Minibinder design against a bacterial JAB domain-containing protein

Target sequence: MRIKNLASLKKAASREIILAELPETIRLTHFANTKAFKINELVRSIHQQSFEWYGFTLALREAPELVIDLGLPVNEQNREEYVSVEAEKIAAYRDSLPDHLIINGWIHSHGDLSYRHFSPTDATNQAVVLDYVTAGLRQPVAKVEIAIQDFVFLCQGSYRPEDLRRGSVSLITDSPVTRASLWETVYGGFCYAIVIGDEGWHEQEIHYKRRGILTGQTSVGSKKDAELVLIDDGRLLTNSDIEMLGSEISSKLSPVTSVPPKLESM

Starting binder, 81 residues: QLFDDDNGVFSDVYAKFENDENGLTINIHTTVEIDEDGDIDIEVDYDIKSEGLSDDEAFDIFEDLLENLLELILDRMERYR

Co-folded model of the target and the binder:
Amino acid sequence: MRIKNLASLKKAASREIILAELPETIRLTHFANTKAFKINELVRSIHQQSFEWYGFTLALREAPELVIDLGLPVNEQNREEYVSVEAEKIAAYRDSLPDHLIINGWIHSHGDLSYRHFSPTDATNQAVVLDYVTAGLRQPVAKVEIAIQDFVFLCQGSYRPEDLRRGSVSLITDSPVTRASLWETVYGGFCYAIVIGDEGWHEQEIHYKRRGILTGQTSVGSKKDAELVLIDDGRLLTNSDIEMLGSEISSKLSPVTSVPPKLESM
Amino acid sequence: QLFDDDNGVFSDVYAKFENDENGLTINIHTTVEIDEDGDIDIEVDYDIKSEGLSDDEAFDIFEDLLENLLELILDRMERYR
Repeated sequence: MRIKNLASLKKAASREIILAELPETIRLTHFANTKAFKINELVRSIHQQSFEWYGFTLALREAPELVIDLGLPVNEQNREEYVSVEAEKIAAYRDSLPDHLIINGWIHSHGDLSYRHFSPTDATNQAVVLDYVTAGLRQPVAKVEIAIQDFVFLCQGSYRPEDLRRGSVSLITDSPVTRASLWETVYGGFCYAIVIGDEGWHEQEIHYKRRGILTGQTSVGSKKDAELVLIDDGRLLTNSDIEMLGSEISSKLSPVTSVPPKLESM
Repeated sequence: QLFDDDNGVFSDVYAKFENDENGLTINIHTTVEIDEDGDIDIEVDYDIKSEGLSDDEAFDIFEDLLENLLELILDRMERYR
């Protein structure tokens, strides 16, 4: 007896997928770095106060690991003590970008707050940005062995989609097999996180998300003391750039004045 | 290499199946690509060794295992595309 569909299969020499390495350092152009702190200066001069704001780190599609610019989305209610990032607003900002640019992370400012670290609210925002960025920037990063837990059990019946959601796979066969080993490709991405303050301090992390294509198994991780490396690409922040940025800050950042008194004391 | 919205999905899977009673070892290495139009390209490299089975019996087992493996791979890749 012949299986017609299998007769058309190509027999090929063994080949392996090329695995990518995710970055362990944040590479940031001098232009982008200068722009970040210039926004803090302009917030103070234009809005006559300090407050938290957020933006996105931008890269060229063909060089996703180098931050070449910052993008400033509409921040609807800029507060002195926190900022909130929503996936819908990330998507809206991405739609406004030229095709050659991608979002590879986010940046926010604590303004003149004395707290020089990522806050719990920042962690919530980080999870939102991580999910968005890694959904669009996925590459093969590992091959991992997976367990076949219910191999014999499923050989006598049908499997269900829920069996695959447990982070393992099941094969349905009545073949007389006593052991099996399977390796899946893991896809992963990274997301930069940078926080700055008015006094010129900064802190940064790299966050990672990985997913196995067969198991659906996900893991997240971070490098919390990531090194930041400044790259000189020859671009300078000009007076014209500053004028455009001032216009963006005037229209896109909106300080609130109705913060409840107990929130302001914090 | 990074995926973007216009790229397809690419997977590389290795499987090894054994039966100690007849010395059966089947190694399968399959590469599956689904492009953005939904076109599927499958490449398979395999090796079959047996001491206690005829070549036809061992090949029938291989075909059954490969068919099930490919169904699993394609189902999971469609969910992630």

The starting binder laid its first strand along the target's T178 to Y187 strand, pairing backbone to backbone. Its third strand ran beside target K11 to R15, and its helix covered target residues including T173, V177 and L214. All structures and effects on binding described here came from computer prediction, not from experiments. Each design was built on and compared with the current lead, initially the starting binder. Swapped positions are always the binder's.

Design 1 swapped F to L at position 17, E to P at 18 and N to D at 68, and the predicted effect was strongly negative. No reliable bound structure emerged. Binder F17 had rested on target F151, L171, V177 and A180, E18 had paired with the backbone of target T178 and R179, and N68 had hydrogen-bonded to target I172. Proline lacks a backbone NH and may have broken the strand pairing, though the swaps were not separated.

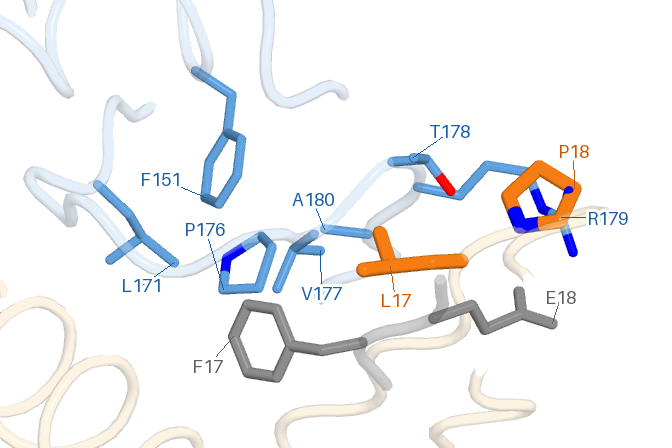
F to L at 17 and E to P at 18, overlaid on the earlier pose near target F151 and T178 to A180, with old side chains gray, new ones orange and target residues blue. The close-ups each come from a single predicted structure, whose polar contacts are dashed; the text counts only contacts that most of the models share.

Design 2 changed L to F at position 69, with no predicted change in binding. The leucine had only grazed target L171 and L182. The larger ring settled against L182, but binder V13 lost its contact there, and the swap was not kept.

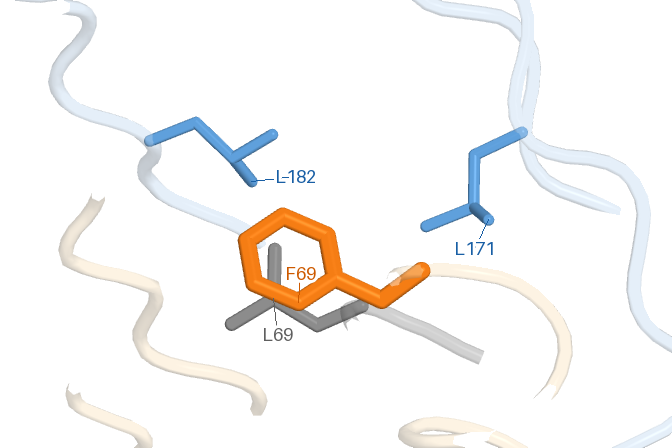
L to F at 69, with target L171 and L182.

Design 3, F to D at position 17, was computed to be highly unfavorable, and the model could not place the binder with confidence. This lone swap probably failed because it replaced an aromatic ring with a small, charged group in the hydrophobic patch around target F151 and A180.

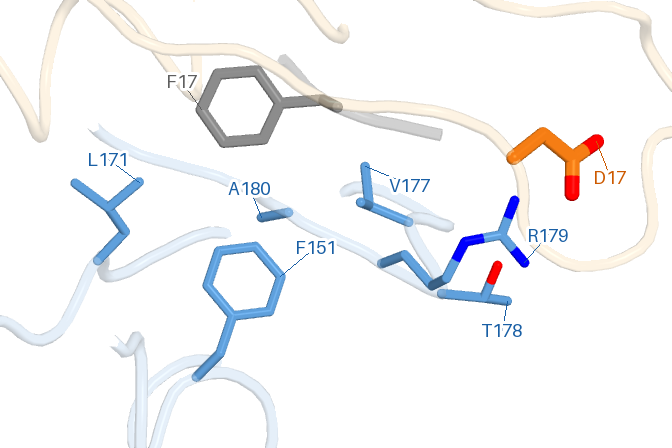
F to D at 17, overlaid on the earlier pose beside target F151, L171, V177 and A180.

Design 4 combined L to N at position 2, E to D at 63 and Y to Q at 80, and was expected to bind about as well as the current lead. Position 2 gave up its packing on target P64 and Q139, while 63 still touched target L6. Binder Q80 stayed against target I213 and hydrogen-bonded to R211. None of these swaps was kept.

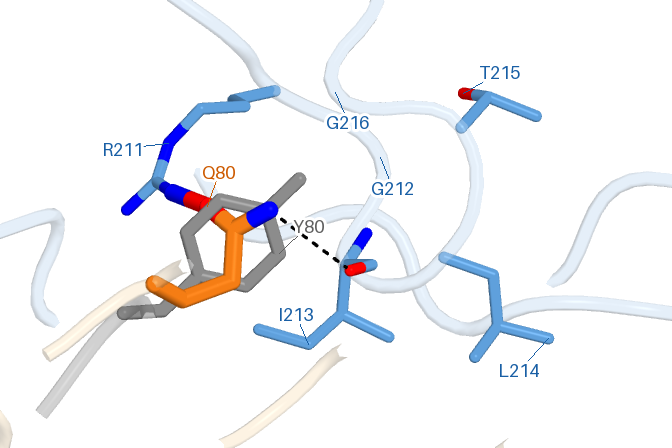
Y to Q at 80, with target R211 to G216.

Design 5 swapped D to W at position 6 and D to N at 45. The predicted effect was positive, and it became the current lead. Neither position 6 residue held a steady contact, and position 45 went from packing on target S14 to brushing that stretch. The binder shifted, and its I42 gained a backbone hydrogen bond with target S8. The swapped residues' own contacts did not explain the gain.

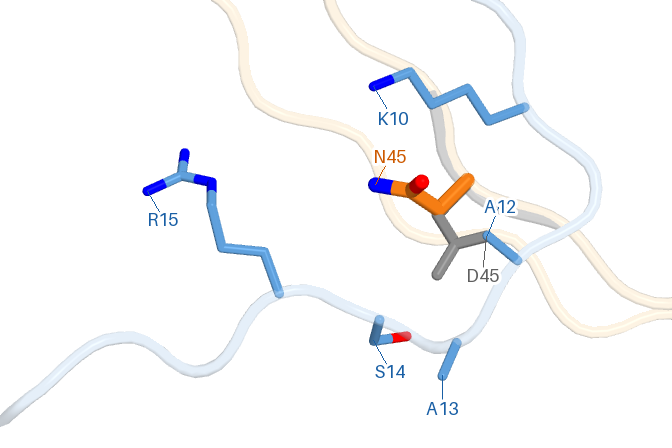
D to N at 45 near target K10 and A12 to R15, with the old binder overlaid on the new pose.

Design 6, with Q to H at position 1, Y to D at 14 and Y to A at 80, was expected to be a stronger binder and took over as the current lead. Binder D14 kept the backbone pairing with target W183 and added a salt bridge to K143, where tyrosine had only packed. A80 traded contacts with target R211 and G216 for one with I213, and position 1 stayed free. The charge pair may have helped, but was not tested alone.

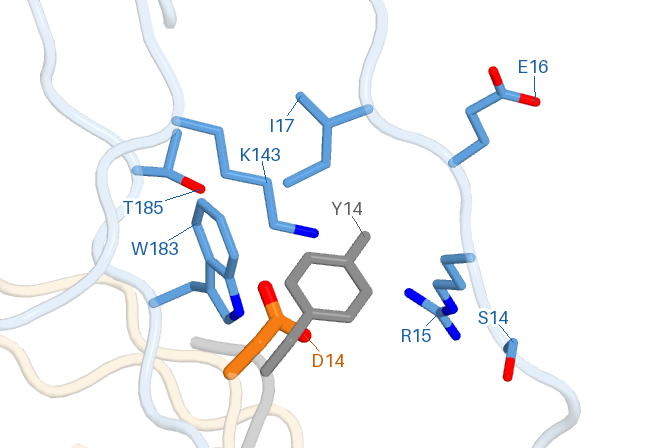
Y to D at 14, with target K143, W183 and T185.

Design 7 swapped D to N at position 4, D to Q at 14 and E to M at 18, for a neutral predicted effect, so the current lead stayed. Position 4 remained at the fringe. Binder Q14 replaced the salt bridge to target K143 with a hydrogen bond, and M18 lost the one to target R179. Both kept their backbone pairing, which suggested that it mattered more than either charge.

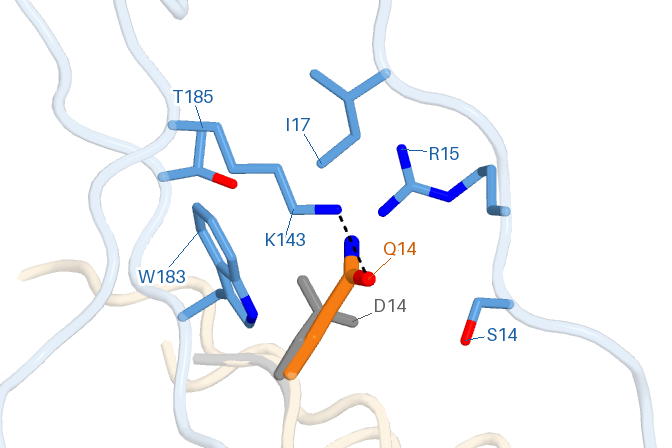
D to Q at 14, with target K143 and W183.

Design 8 changed F to Q at position 10 and N to T at 45. Computed binding was essentially unchanged, and neither swap was kept. The new residues packed on target Y187 and A12, respectively, as the old ones had. The pose moved, and binder W6 lost contacts it had by then formed with target T134, A135 and K209, while new hydrogen bonds to target R138 and T185 perhaps compensated.

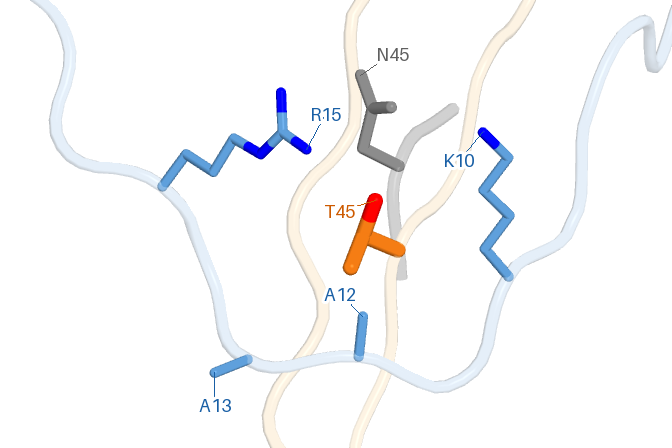
N to T at 45, with target K10, A12, A13 and R15.

Design 9, T to L at position 31, was computed to be unfavorable. Leucine reached target R15, whereas threonine had no steady partner in the current lead. However, the binder shifted and its W6 left target T134, A135 and K209. Design 8 had tolerated that same loss, so it was at most a partial explanation.

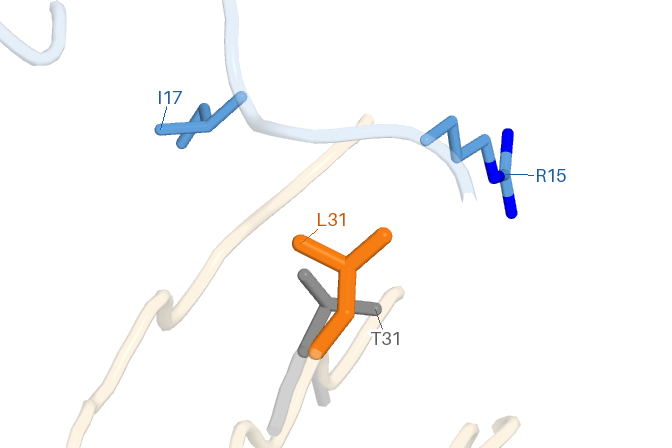
T to L at 31 near target R15 and I17, with the old binder overlaid on the new pose.

Design 10 swapped N to W at position 45, which made no appreciable predicted difference and was not kept. The side chain's contact moved from target A12 to K10. This third-strand position apparently had room for a large ring but little use for one.

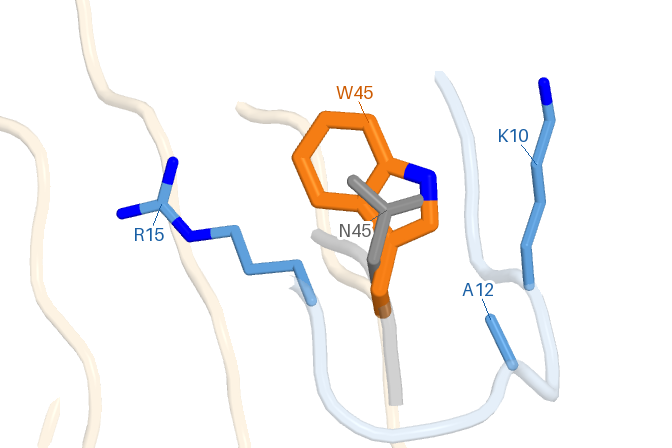
N to W at 45, with target K10, A12 and R15.

Design 11 made three swaps in the helix: F to N at position 59, F to H at 62 and E to D at 71. It was expected to bind much like the current lead, which remained in place. Position 59 had no steady contact either way, H62 loosened the packing on target L9, and the shorter D71 no longer reached target I3. These contacts seemed to contribute little.

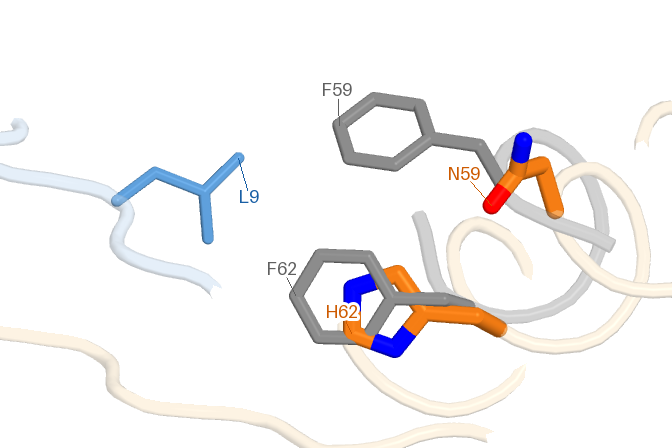
F to N at 59 and F to H at 62, with target L9.

Design 12, D to K at position 20, was computed to be favorable and became the current lead. The aspartate had formed a salt bridge with target R179, while the lysine only skimmed T178, and binder E18 also lost its bridge to R179. Elsewhere, binder A15 gained packing on target L182, and binder I40 and I42 engaged target N5. The benefit may have come from these distant adjustments, since the local contacts did not account for it.

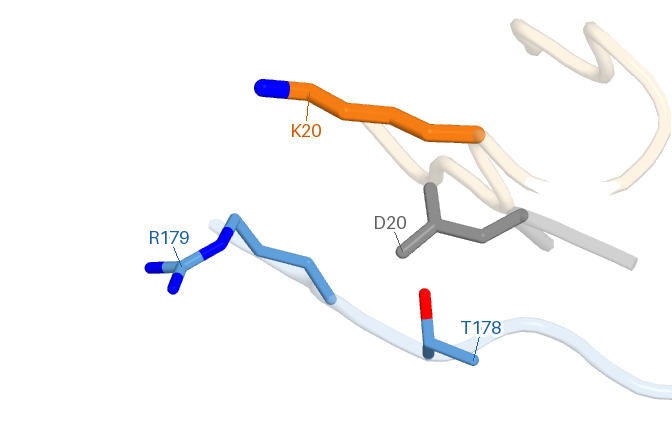
D to K at 20, with target T178 and R179.

Design 13 combined F to E at position 3, D to Q at 14 and L to F at 65, and was expected to be a weaker binder. Position 3 lost its backbone hydrogen bond to target R138, Q14 again gave up the salt bridge to K143, and F65 touched target S175 instead of F153. Binder D4 also lost a salt bridge to target R94, and W6 lost contacts with target D131 and T134. Since Q14 had been tolerated in design 7, the other two swaps were the likelier causes.

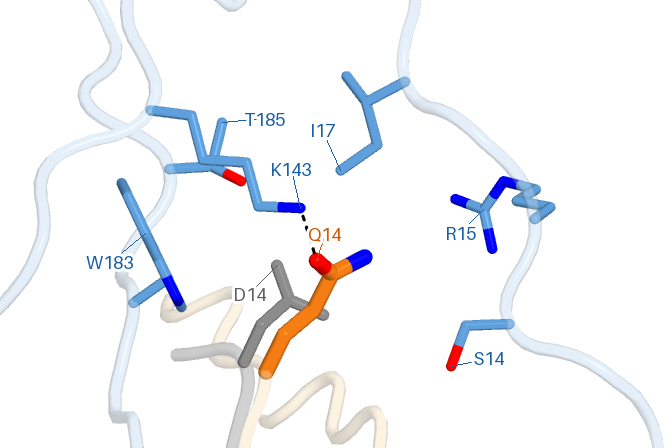
D to Q at 14, with target K143, W183 and T185.

Design 14 swapped F to E at position 10 and N to D at 19, with a negative predicted effect. Binder E10 still lay on target Y187 and added a hydrogen bond to it. D19 lost the hydrogen bond to the backbone of target P176, plausibly because aspartate lacks asparagine's donor group. The pose also shifted, pulling binder W6 from target D131 and T134.

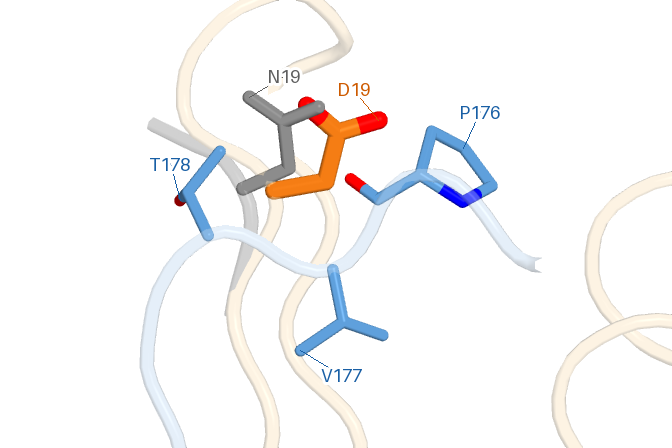
N to D at 19 near target P176 to T178, with the old binder overlaid on the new pose.

Design 15, with W to D at position 6, V to M at 9 and N to D at 45, was computed to be unfavorable. In the current lead, binder W6 nestled among target D131, T134, A135, R138, K209 and R211. Aspartate lost that packing and put a like charge near D131. Positions 9 and 45 kept their contacts with target I213 and A12, making position 6 the likeliest cause.

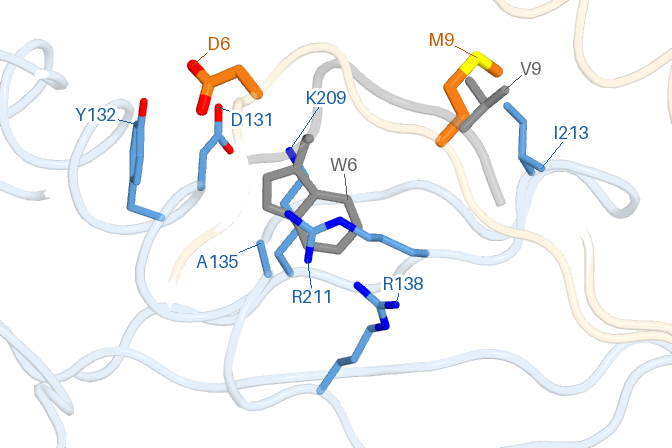
W to D at 6 and V to M at 9, with target D131, A135, R138, K209, R211 and I213.

Design 16 changed W to E at position 6, V to T at 13 and D to N at 47, and the predicted effect was negative. Binder E6 held none of the tryptophan's contacts, and the pose shifted. T13 moved from target I146 to E184 and L214, while position 47 lost its faint touch on target K11 and A12. Losing the ring was again a plausible cause, though not an isolated one.

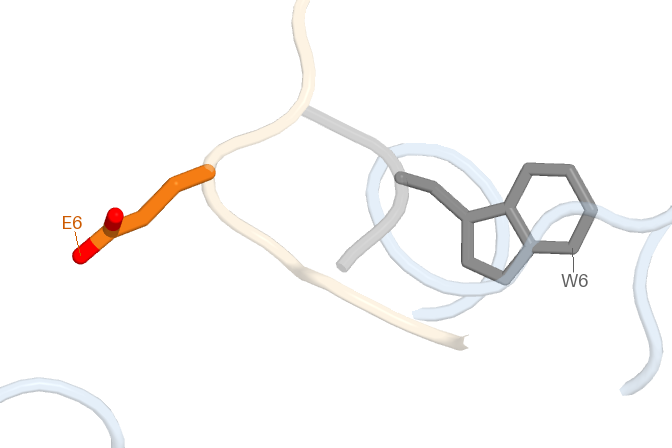
W to E at 6, with the old binder overlaid on the new pose and no target residue near enough to draw.

Design 12 was the best overall, expected to be a much stronger binder than the start, with a confidently modelled interface. It carried H1, W6, D14, K20, N45 and A80.

Final binder: HLFDDWNGVFSDVDAKFENKENGLTINIHTTVEIDEDGDIDIEVNYDIKSEGLSDDEAFDIFEDLLENLLELILDRMERAR

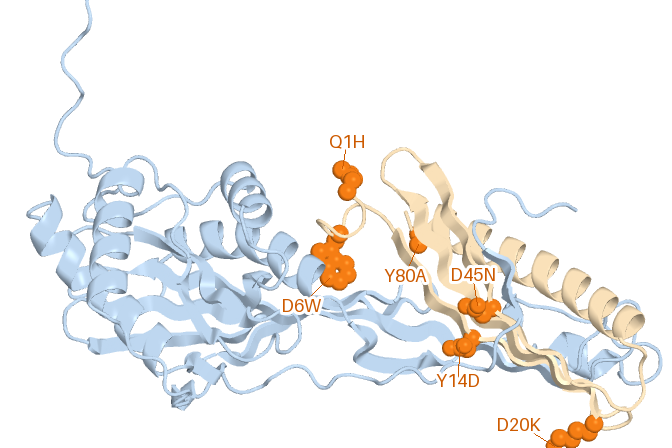
The final complex, with the target pale blue, the binder pale orange and side chains that differ from the start as orange spheres.

The predictions favored a binder that paired with two target strands, using positions 12 to 18 along target T178 to T185, and 42 to 46 along target N5 to A12. The clearest side-chain preference was at binder position 17, where phenylalanine covered a hydrophobic patch around target A180. Evidence from combined swaps also favored tryptophan at 6, between the target's D131 to R138 stretch and K209 to R211, and a hydrogen-bond donor such as asparagine at 19, facing target P176. Hydrophobic helix residues, including binder L65, L69 and I73, completed the interface.

Salt bridges appeared less important. Binder position 14 accepted aspartate or glutamine beside target K143, and lysine was preferred to aspartate at 20 despite the nearby target R179. Position 45 tolerated asparagine, threonine and tryptophan. The predictions argued against aspartate at 17 and leucine at 31 and, less directly, against acidic residues at 3, 6 and 19 or proline within the paired first strand.